Editing a minibinder against an antibiotic biosynthesis monooxygenase

The surface covered by this 72-residue minibinder consisted of an exposed β-strand, the loop leading into it and an adjacent helix on an antibiotic biosynthesis monooxygenase from Actinomycetes. Binding was never measured; all structures and outcomes here were computed predictions.

Target sequence: MSAQTRLTLVMVADVAREGVETFQRYEAAVLPLLERHDGRLERRLRTADGQAEVHIVSFGSRAGYDAYIADPERADHRTLLEGVALTQRLLEVIDVGESRSYSSSIP

Starting binder: GLSEEEIIRREVERALEAFRRYGASSPAVLAFSRPVPLPGRSLWIDITRNPRDGSFSVQVTVYRRRRRRRRR

Predicted structure:
């Protein structure tokens, strides 16, 4: 019953060439905020031209994710992306390489 | 003015169309977000999935610190 399941998310971003450097500045500002909210950046992947990124992020709970989304410092940094063509998708996923972390053998 | 309102409406419609094409078919998608790519404007479109019933909501957030840039 008391599964110790982290909320695992995948962020996929596509950013126009002209916005690549600005998006990276935005990321440098908001990704460190994850730690305040029991969030962890598990992987950060980028195409060579910088126009697509994939982040694997986890939170200890949905409440941590909600708090990160609502963080006013994160909201302030959204103005960095003024004029940038960017699309982000966020997916909830399961970590199939960690099936034992779901406590499949109940003590 | 009216020009701003029309731009916002068109960008919301474009974001919804892209979301339907690329995002709405998968129940795994929690959010789909875009800034509006307009100089001098800080506008974001967020489409988020309600986990209780699976419906989507669209939120437009406009950050308006200053109409004139401080350089002029």
């Amino acid at each position: 019953m008391s599964a110790q399941t982290r909320l695992t998310l995948v962020m996929v971003a596509d950013v126009a060439r002209e916005g690549v450097e600005t998006f990276q500045r935005y990321e440098a500002a908001v990704l460190p905020l994850l730690e305040r909210h029991d969030g962890r950046l598990e992987r950060r992947l980028r195409t060579a031209d910088g126009q697509a990124e994939v982040h694997i992020v986890s939170f200890g709970s949905r409440a941590g994710y909600d708090a990160y989304i609502a963080d006013p410092e994160r909201a302030d940094h959204r103005t960095l992306l003024e004029g940038v063509a960017l699309t982000q998708r966020l997916l909830e996923v399961i970590d199939v390489g960690e099936s034992r972390s779901y406590s499949s053998s109940i003590p | 003015g009216l020009s701003e309102e029309e731009i916002i409406r068109r960008e919301v419609e474009r974001a919804l169309e892209a979301f339907r094409r690329y995002g709405a078919s998968s129940p795994a998608v929690l959010a789909f977000s875009r800034p509006v790519p307009l100089p001098g404007r800080s506008l974001w479109i967020d489409i988020t999935r309600n986990p209780r019933d699976g419906s989507f909501s669209v939120q437009v957030t406009v950050y308006r610190r200053r109409r004139r840039r401080r350089r002029r």

At the start, binder A28, L30, A31 and S33, in and just before the first strand, made backbone hydrogen bonds with target E92, L90 and Q88. Binder W44 and D46 on the second strand and Y63 on the third gathered around R78 of the target helix. Each mutant was made from the incumbent, the best design so far, and its edits were kept only if predicted binding became stronger.

Mutant 1. T61→D put a carboxylate on the third strand, where threonine had no steady target contact. Predicted binding was weaker. The binder could not be placed with confidence, so no contacts were available to explain the loss.

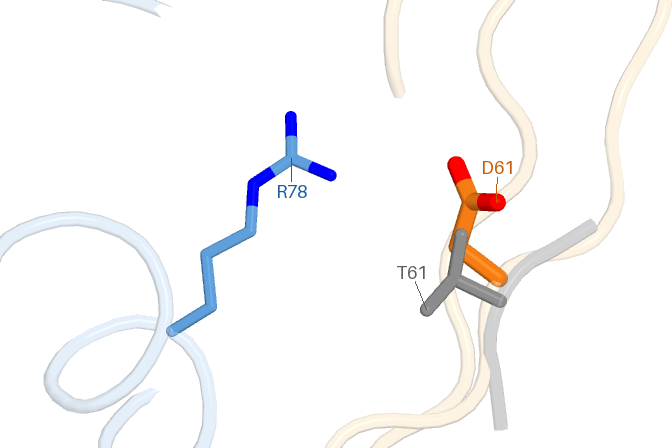
T61→D near target R78, with the old side chain in gray, the new in orange and the target in blue. Throughout, dashed lines are the polar contacts of just the one model drawn; a bond that most other predictions lack is treated as absent in the text.

Mutant 2. L30→P came with R41→K. First-strand L30 had paired with the backbone of target L90 and rested against E92, while second-strand R41 had a backbone hydrogen bond to target E82. Predicted binding was far weaker, and the complex became uncertain. Proline lacks an amide hydrogen and probably disrupted strand pairing, although neither edit was tested alone.

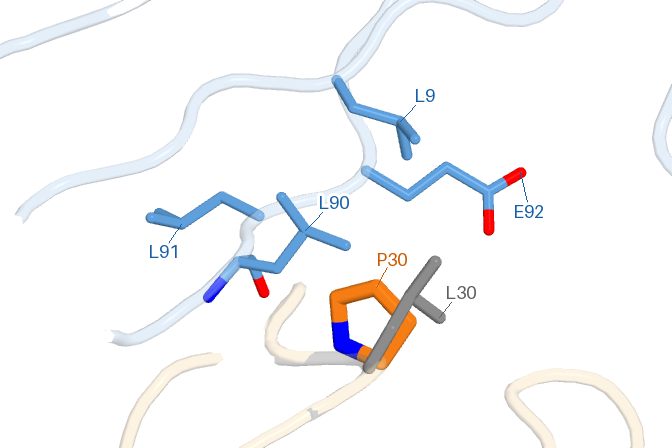
L30→P with target L9, L90, L91 and E92.

Mutant 3. P35→M replaced a first-strand proline lying against target L86, and R66→G removed a loop side chain with no regular partner. The pair gave stronger predicted binding and became the incumbent. M35 touched target L81 and L86 and made a backbone hydrogen bond with L86, whereas G66 only grazed target E82. Binder P37 and S42 gained contacts around target G83, as binder G40 and R41 released E82. Restoring an amide hydrogen at position 35 plausibly extended the strand pairing, but its share was not isolated.

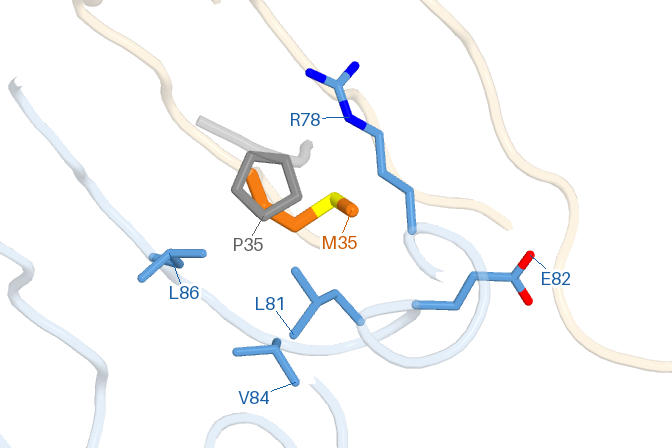
P35→M among target R78, L81, E82, V84 and L86.

Mutant 4. W44→L and R64→Y changed a tryptophan that covered target R78, L81 and L86 and a third-strand arginine that brushed target E82. Binding was predicted to be weaker. L44 scarcely reached R78, and Y64 found no lasting partner, making the loss of the broad indole ring the likelier cause.

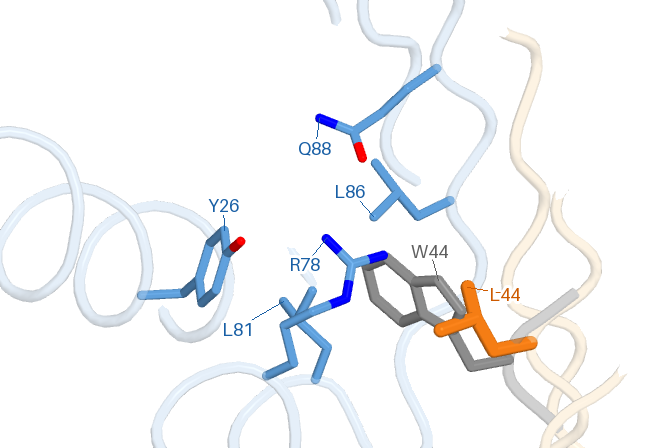
W44→L with target Y26, R78, L81, L86 and Q88.

Mutant 5. M35→Y altered the residue lying on target L81 and L86, and R64→N the one brushing target E82. Predicted binding was about the same, so the incumbent stayed. Y35 kept the packing and backbone bond and added a hydrogen bond to target R78; N64 made no steady contact. Position 35 apparently accepted either large side chain.

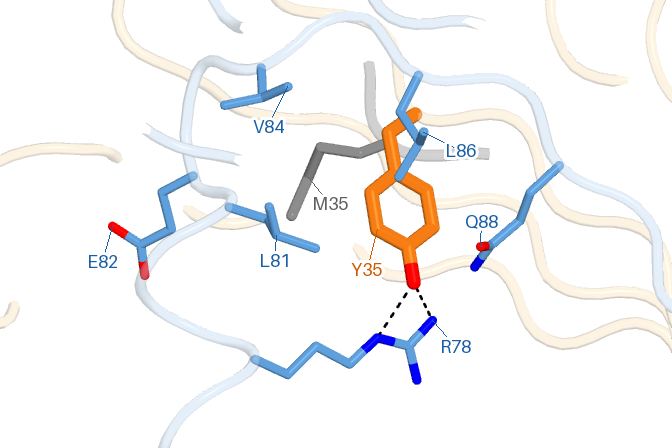
M35→Y beside target R78, L81 and L86.

Mutant 6. Y22→A trimmed a ring in the binder's helix that had leaned on target R89. Predicted binding grew stronger, making this the incumbent. A22 hardly reached R89. Binder Y63 gained a hydrogen bond to target R78, while D46 lost its salt bridge to that arginine, and M35 and W44 lost packing on target L86 and L81, respectively. These contacts did not readily explain the gain.

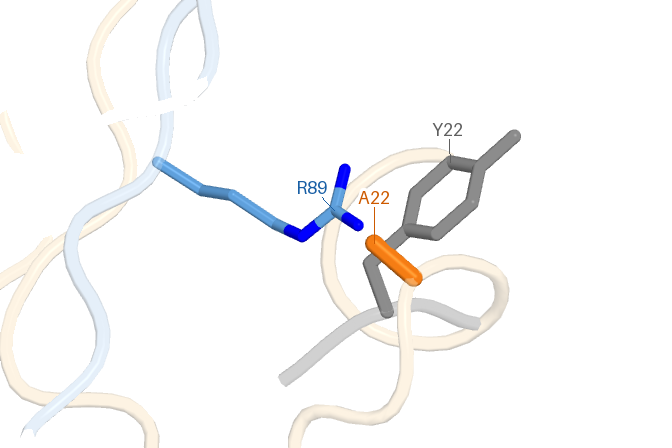
Y22→A next to target R89.

Mutant 7. A31→Y enlarged a first-strand residue that both paired with and lay against target L90. The result was weaker predicted binding. Y31 kept those contacts and hydrogen-bonded to target R78, which lost its bond to binder Y63 and regained the D46 salt bridge. The ring may have been too bulky here despite its added bond.

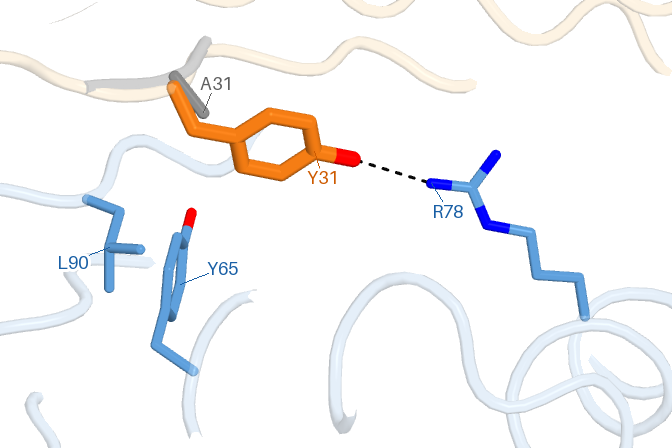
A31→Y with target Y65, R78 and L90.

Mutant 8. A28→G removed the methyl group from a loop residue whose backbone bonded to that of target E92. Predicted binding was essentially unchanged, and alanine was retained. The bond persisted, suggesting that the methyl contributed little.

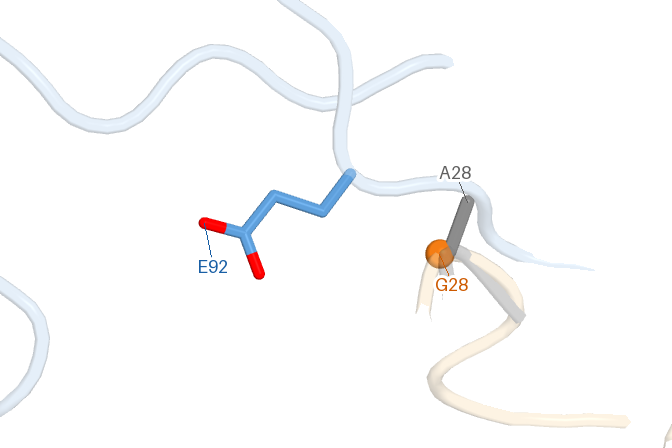
A28→G beside target E92.

Mutant 9. F32→E and W44→N made two aromatic strand residues polar; they had rested on target T87 and R78, respectively. Predicted binding came out weaker. E32 still touched T87 and formed a salt bridge with target R89, and N44 hydrogen-bonded to R78, but binder Y63 lost its hold on R78. Exposed polar bonds compete with water and perhaps could not replace aromatic packing.

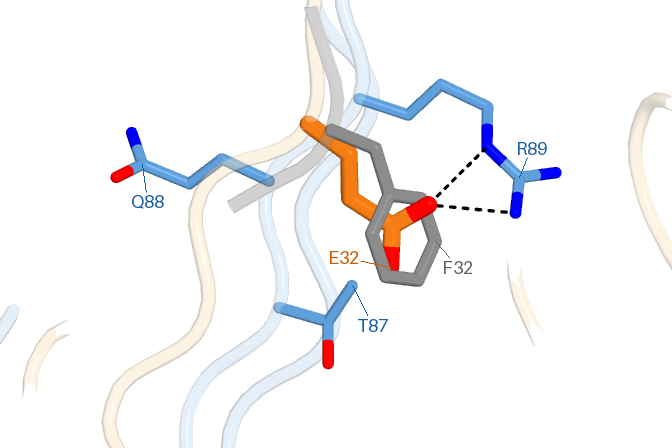
F32→E along target T87, Q88 and R89.

Mutant 10. A28→L placed a larger side chain on the loop residue paired with target E92. This made predicted binding weaker. The backbone bond remained and leucine added no contact, leaving the cause unclear.

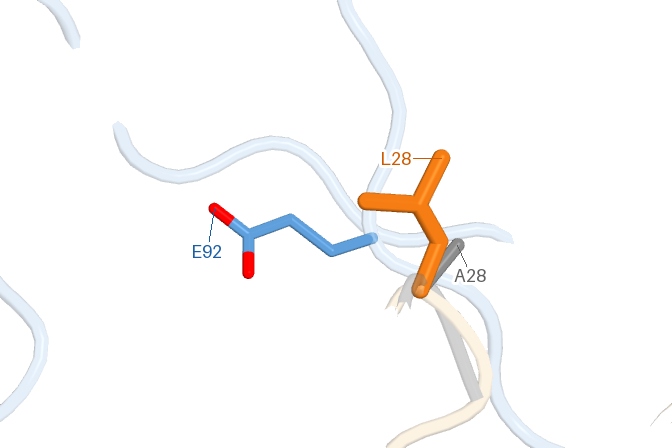
A28→L beside target E92.

Mutant 11. R9→E reversed a charge in the binder's helix that had no steady target partner, and A31→Y replaced the alanine against target L90. Weaker binding was predicted. E9 stayed out of contact, while Y31 again bonded to target R78 as binder Y63 lost that bond. The resemblance to mutant 7 pointed to the tyrosine.

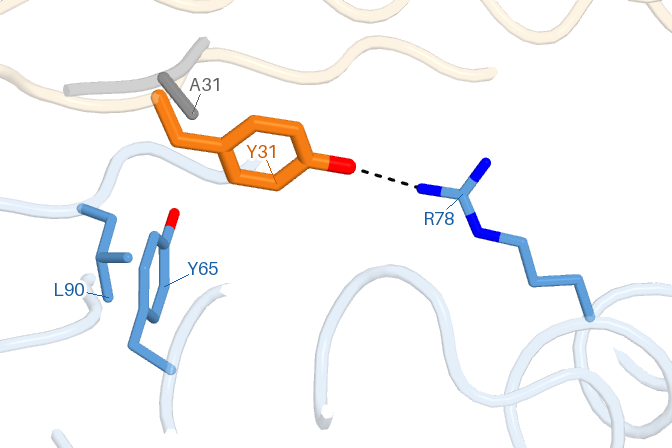
A31→Y near target Y65, R78 and L90.

Mutant 12. W44→Q exchanged the ring lying on target R78 for an amide. Predicted binding was weaker than the incumbent's. Q44 hydrogen-bonded to R78, and binder Y63 ceased to. Together with the leucine and asparagine mutants, this single edit suggested that the arginine's flat guanidinium group was better served by a broad aromatic face.

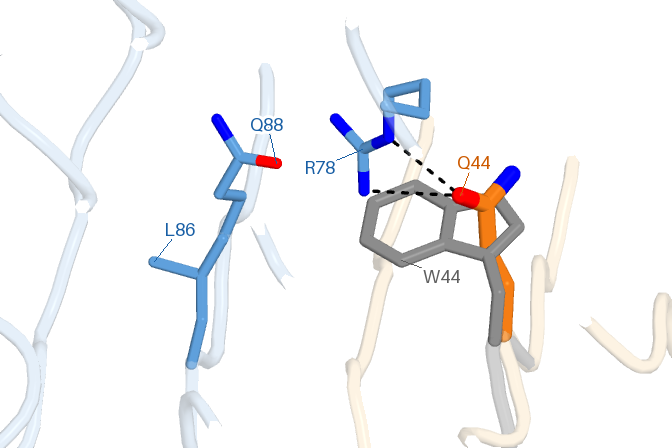
W44→Q with target R78, L86 and Q88.

Mutant 13. A28→V introduced a β-branched residue where alanine paired with target E92. Predicted binding weakened. Valine kept the backbone bond and even nestled against E92, so lost contacts were not the explanation. Given the glycine and leucine results, this loop probably preferred a small residue.

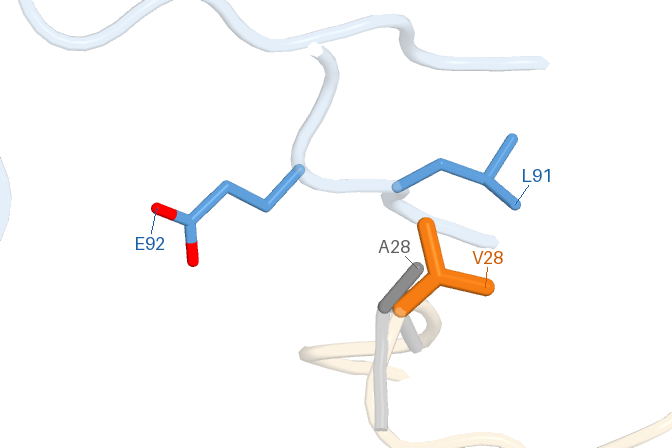
A28→V beside target L91 and E92.

Mutant 14. T48→R lengthened a second-strand residue that had no regular contact with the target. Binding was predicted to be stronger, and this mutant became the incumbent. R48 hydrogen-bonded to target Y65 and lay against target I69. Its long chain and polar tip reached new helical surface, which apparently outweighed the nearby positive charge of target R74 and the loss of binder Y63's hydrogen bond to R78.

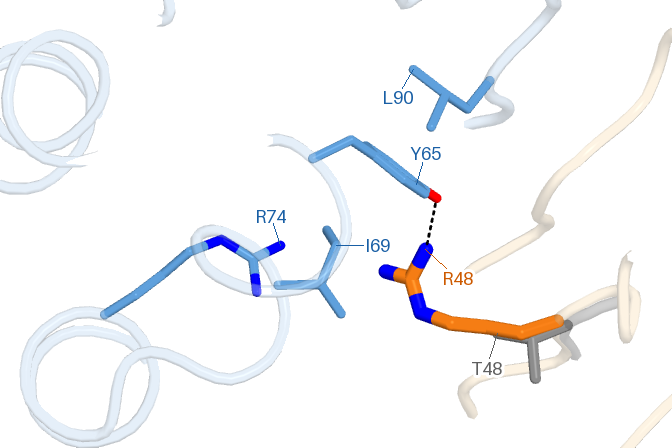
T48→R among target Y65, I69, R74 and L90.

Mutant 15. A31→Y replaced the alanine on target L90, now with binder R48 present. Predicted binding was far weaker. Y31 bonded to target R78, while R48 lost target Y65 and I69 and sat near the like charge of R78. The ring seemed to displace R48, which could explain a larger penalty than in mutant 7.

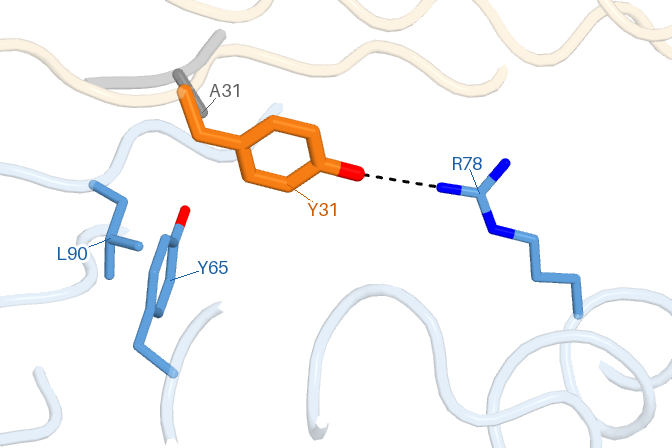
A31→Y amid target Y65, R78 and L90.

Mutant 16. A31→Y, at the contact with target L90, was combined with T61→D, where threonine had no steady partner. Much weaker predicted binding followed. Y31 still held L90 and D61 formed a salt bridge with target R78, but binder R48 again lost its bond to target Y65, possibly through crowding by the ring.

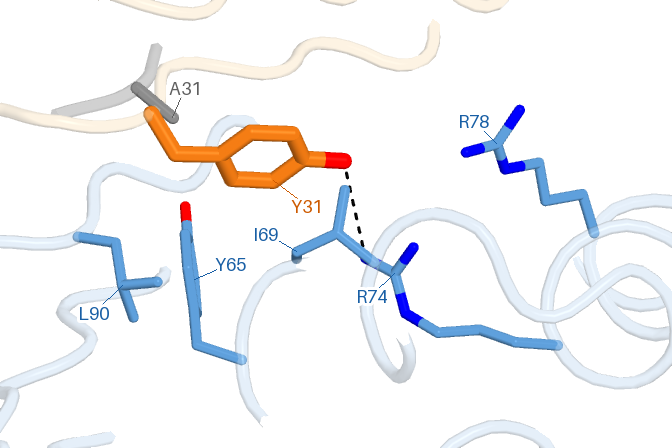
A31→Y with target Y65, I69, R74, R78 and L90.

Mutant 17. S26→N changed a loop residue without lasting target contact, alongside A31→Y against target L90. Predicted binding was again far weaker. N26 gained nothing, Y31 kept L90, and binder R48 left target Y65 and I69. Y31 made no bond to target R78 here, so bulk seemed a likelier culprit than that bond.

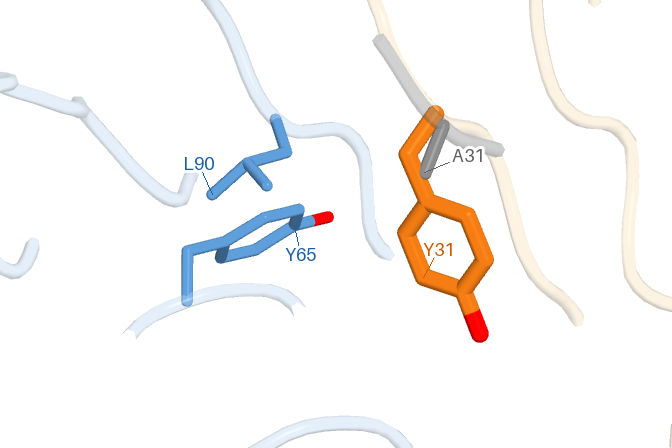
A31→Y near target Y65 and L90.

Mutant 18. A31→Y, facing target L90, was paired with R64→V, at a position by then lacking steady contact. This mutant was predicted to bind far more weakly. V64 only skimmed target E82, and Y31 bonded to target R78. Binder R48 lost its bond to target Y65, as it had whenever Y31 accompanied it, suggesting that the two competed for space.

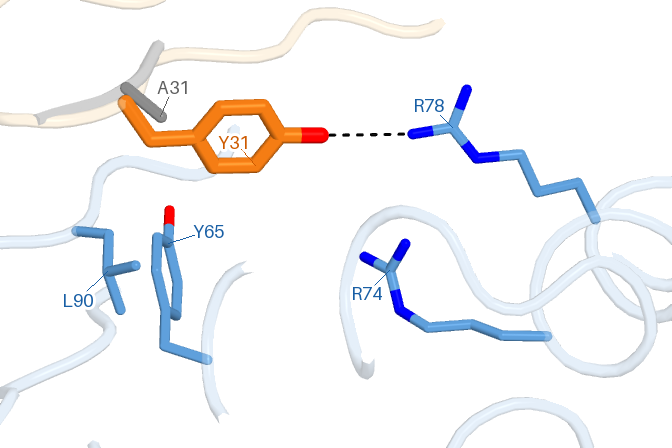
A31→Y with target Y65, R74, R78 and L90.

Mutant 19. T61→D alone replaced the third-strand threonine, which still had no regular target partner. Predicted binding hardly moved, and the incumbent stood. D61 formed a salt bridge with target R78, and binder Y63 regained its hydrogen bond there; the cost of desolvating the charges may have offset both. The result implicated the tyrosine in mutant 16 and, set beside mutant 1, showed that one edit could fare differently in different backgrounds.

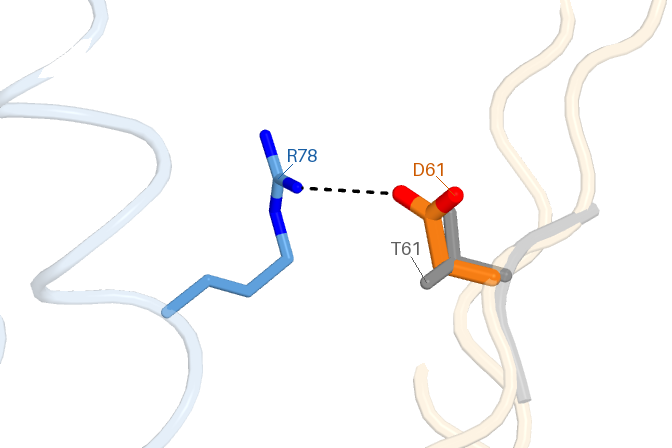
T61→D beside target R78.

The best design was mutant 14, carrying P35→M, R66→G, Y22→A and T48→R. Its predicted binding was far stronger than that of the starting binder, and its interface was modelled with confidence.

Final binder: GLSEEEIIRREVERALEAFRRAGASSPAVLAFSRMVPLPGRSLWIDIRRNPRDGSFSVQVTVYRRGRRRRRR

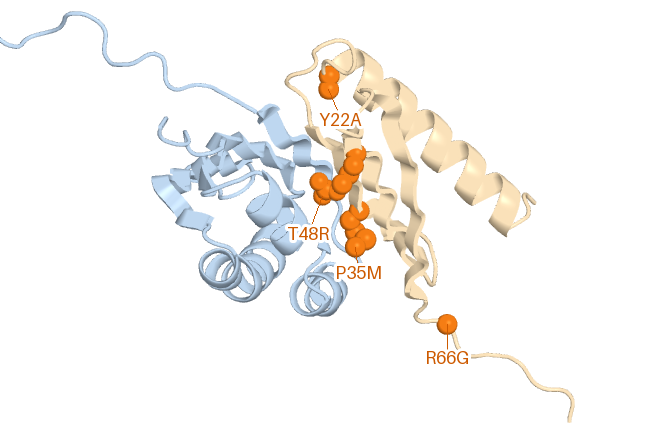
The final complex, with the target pale blue, the binder pale orange and the side chains that differ from the start as orange spheres.

Against this target, the predictions favored a binder whose backbone at positions 28, 30, 31, 33 and 35 paired with the target strand from E92 to L86. Along that stretch they favored a small residue at 28, alanine at 31, and methionine or tyrosine at 35 to cover target L81, with binder P37 resting on the target loop. Toward the target's helices, they favored tryptophan at 44 against R78, accompanied by the unedited Y63, and a long arginine at 48 reaching target Y65 and I69. Alanine was preferred to tyrosine at binder position 22, for unclear reasons.

The predictions argued against tyrosine at 31, especially alongside R48, against leucine or valine at 28, against smaller nonaromatic residues at 44, and probably against proline within the paired stretch. Extra hydrogen bonds or salt bridges to target R78 were not enough to make predicted binding stronger.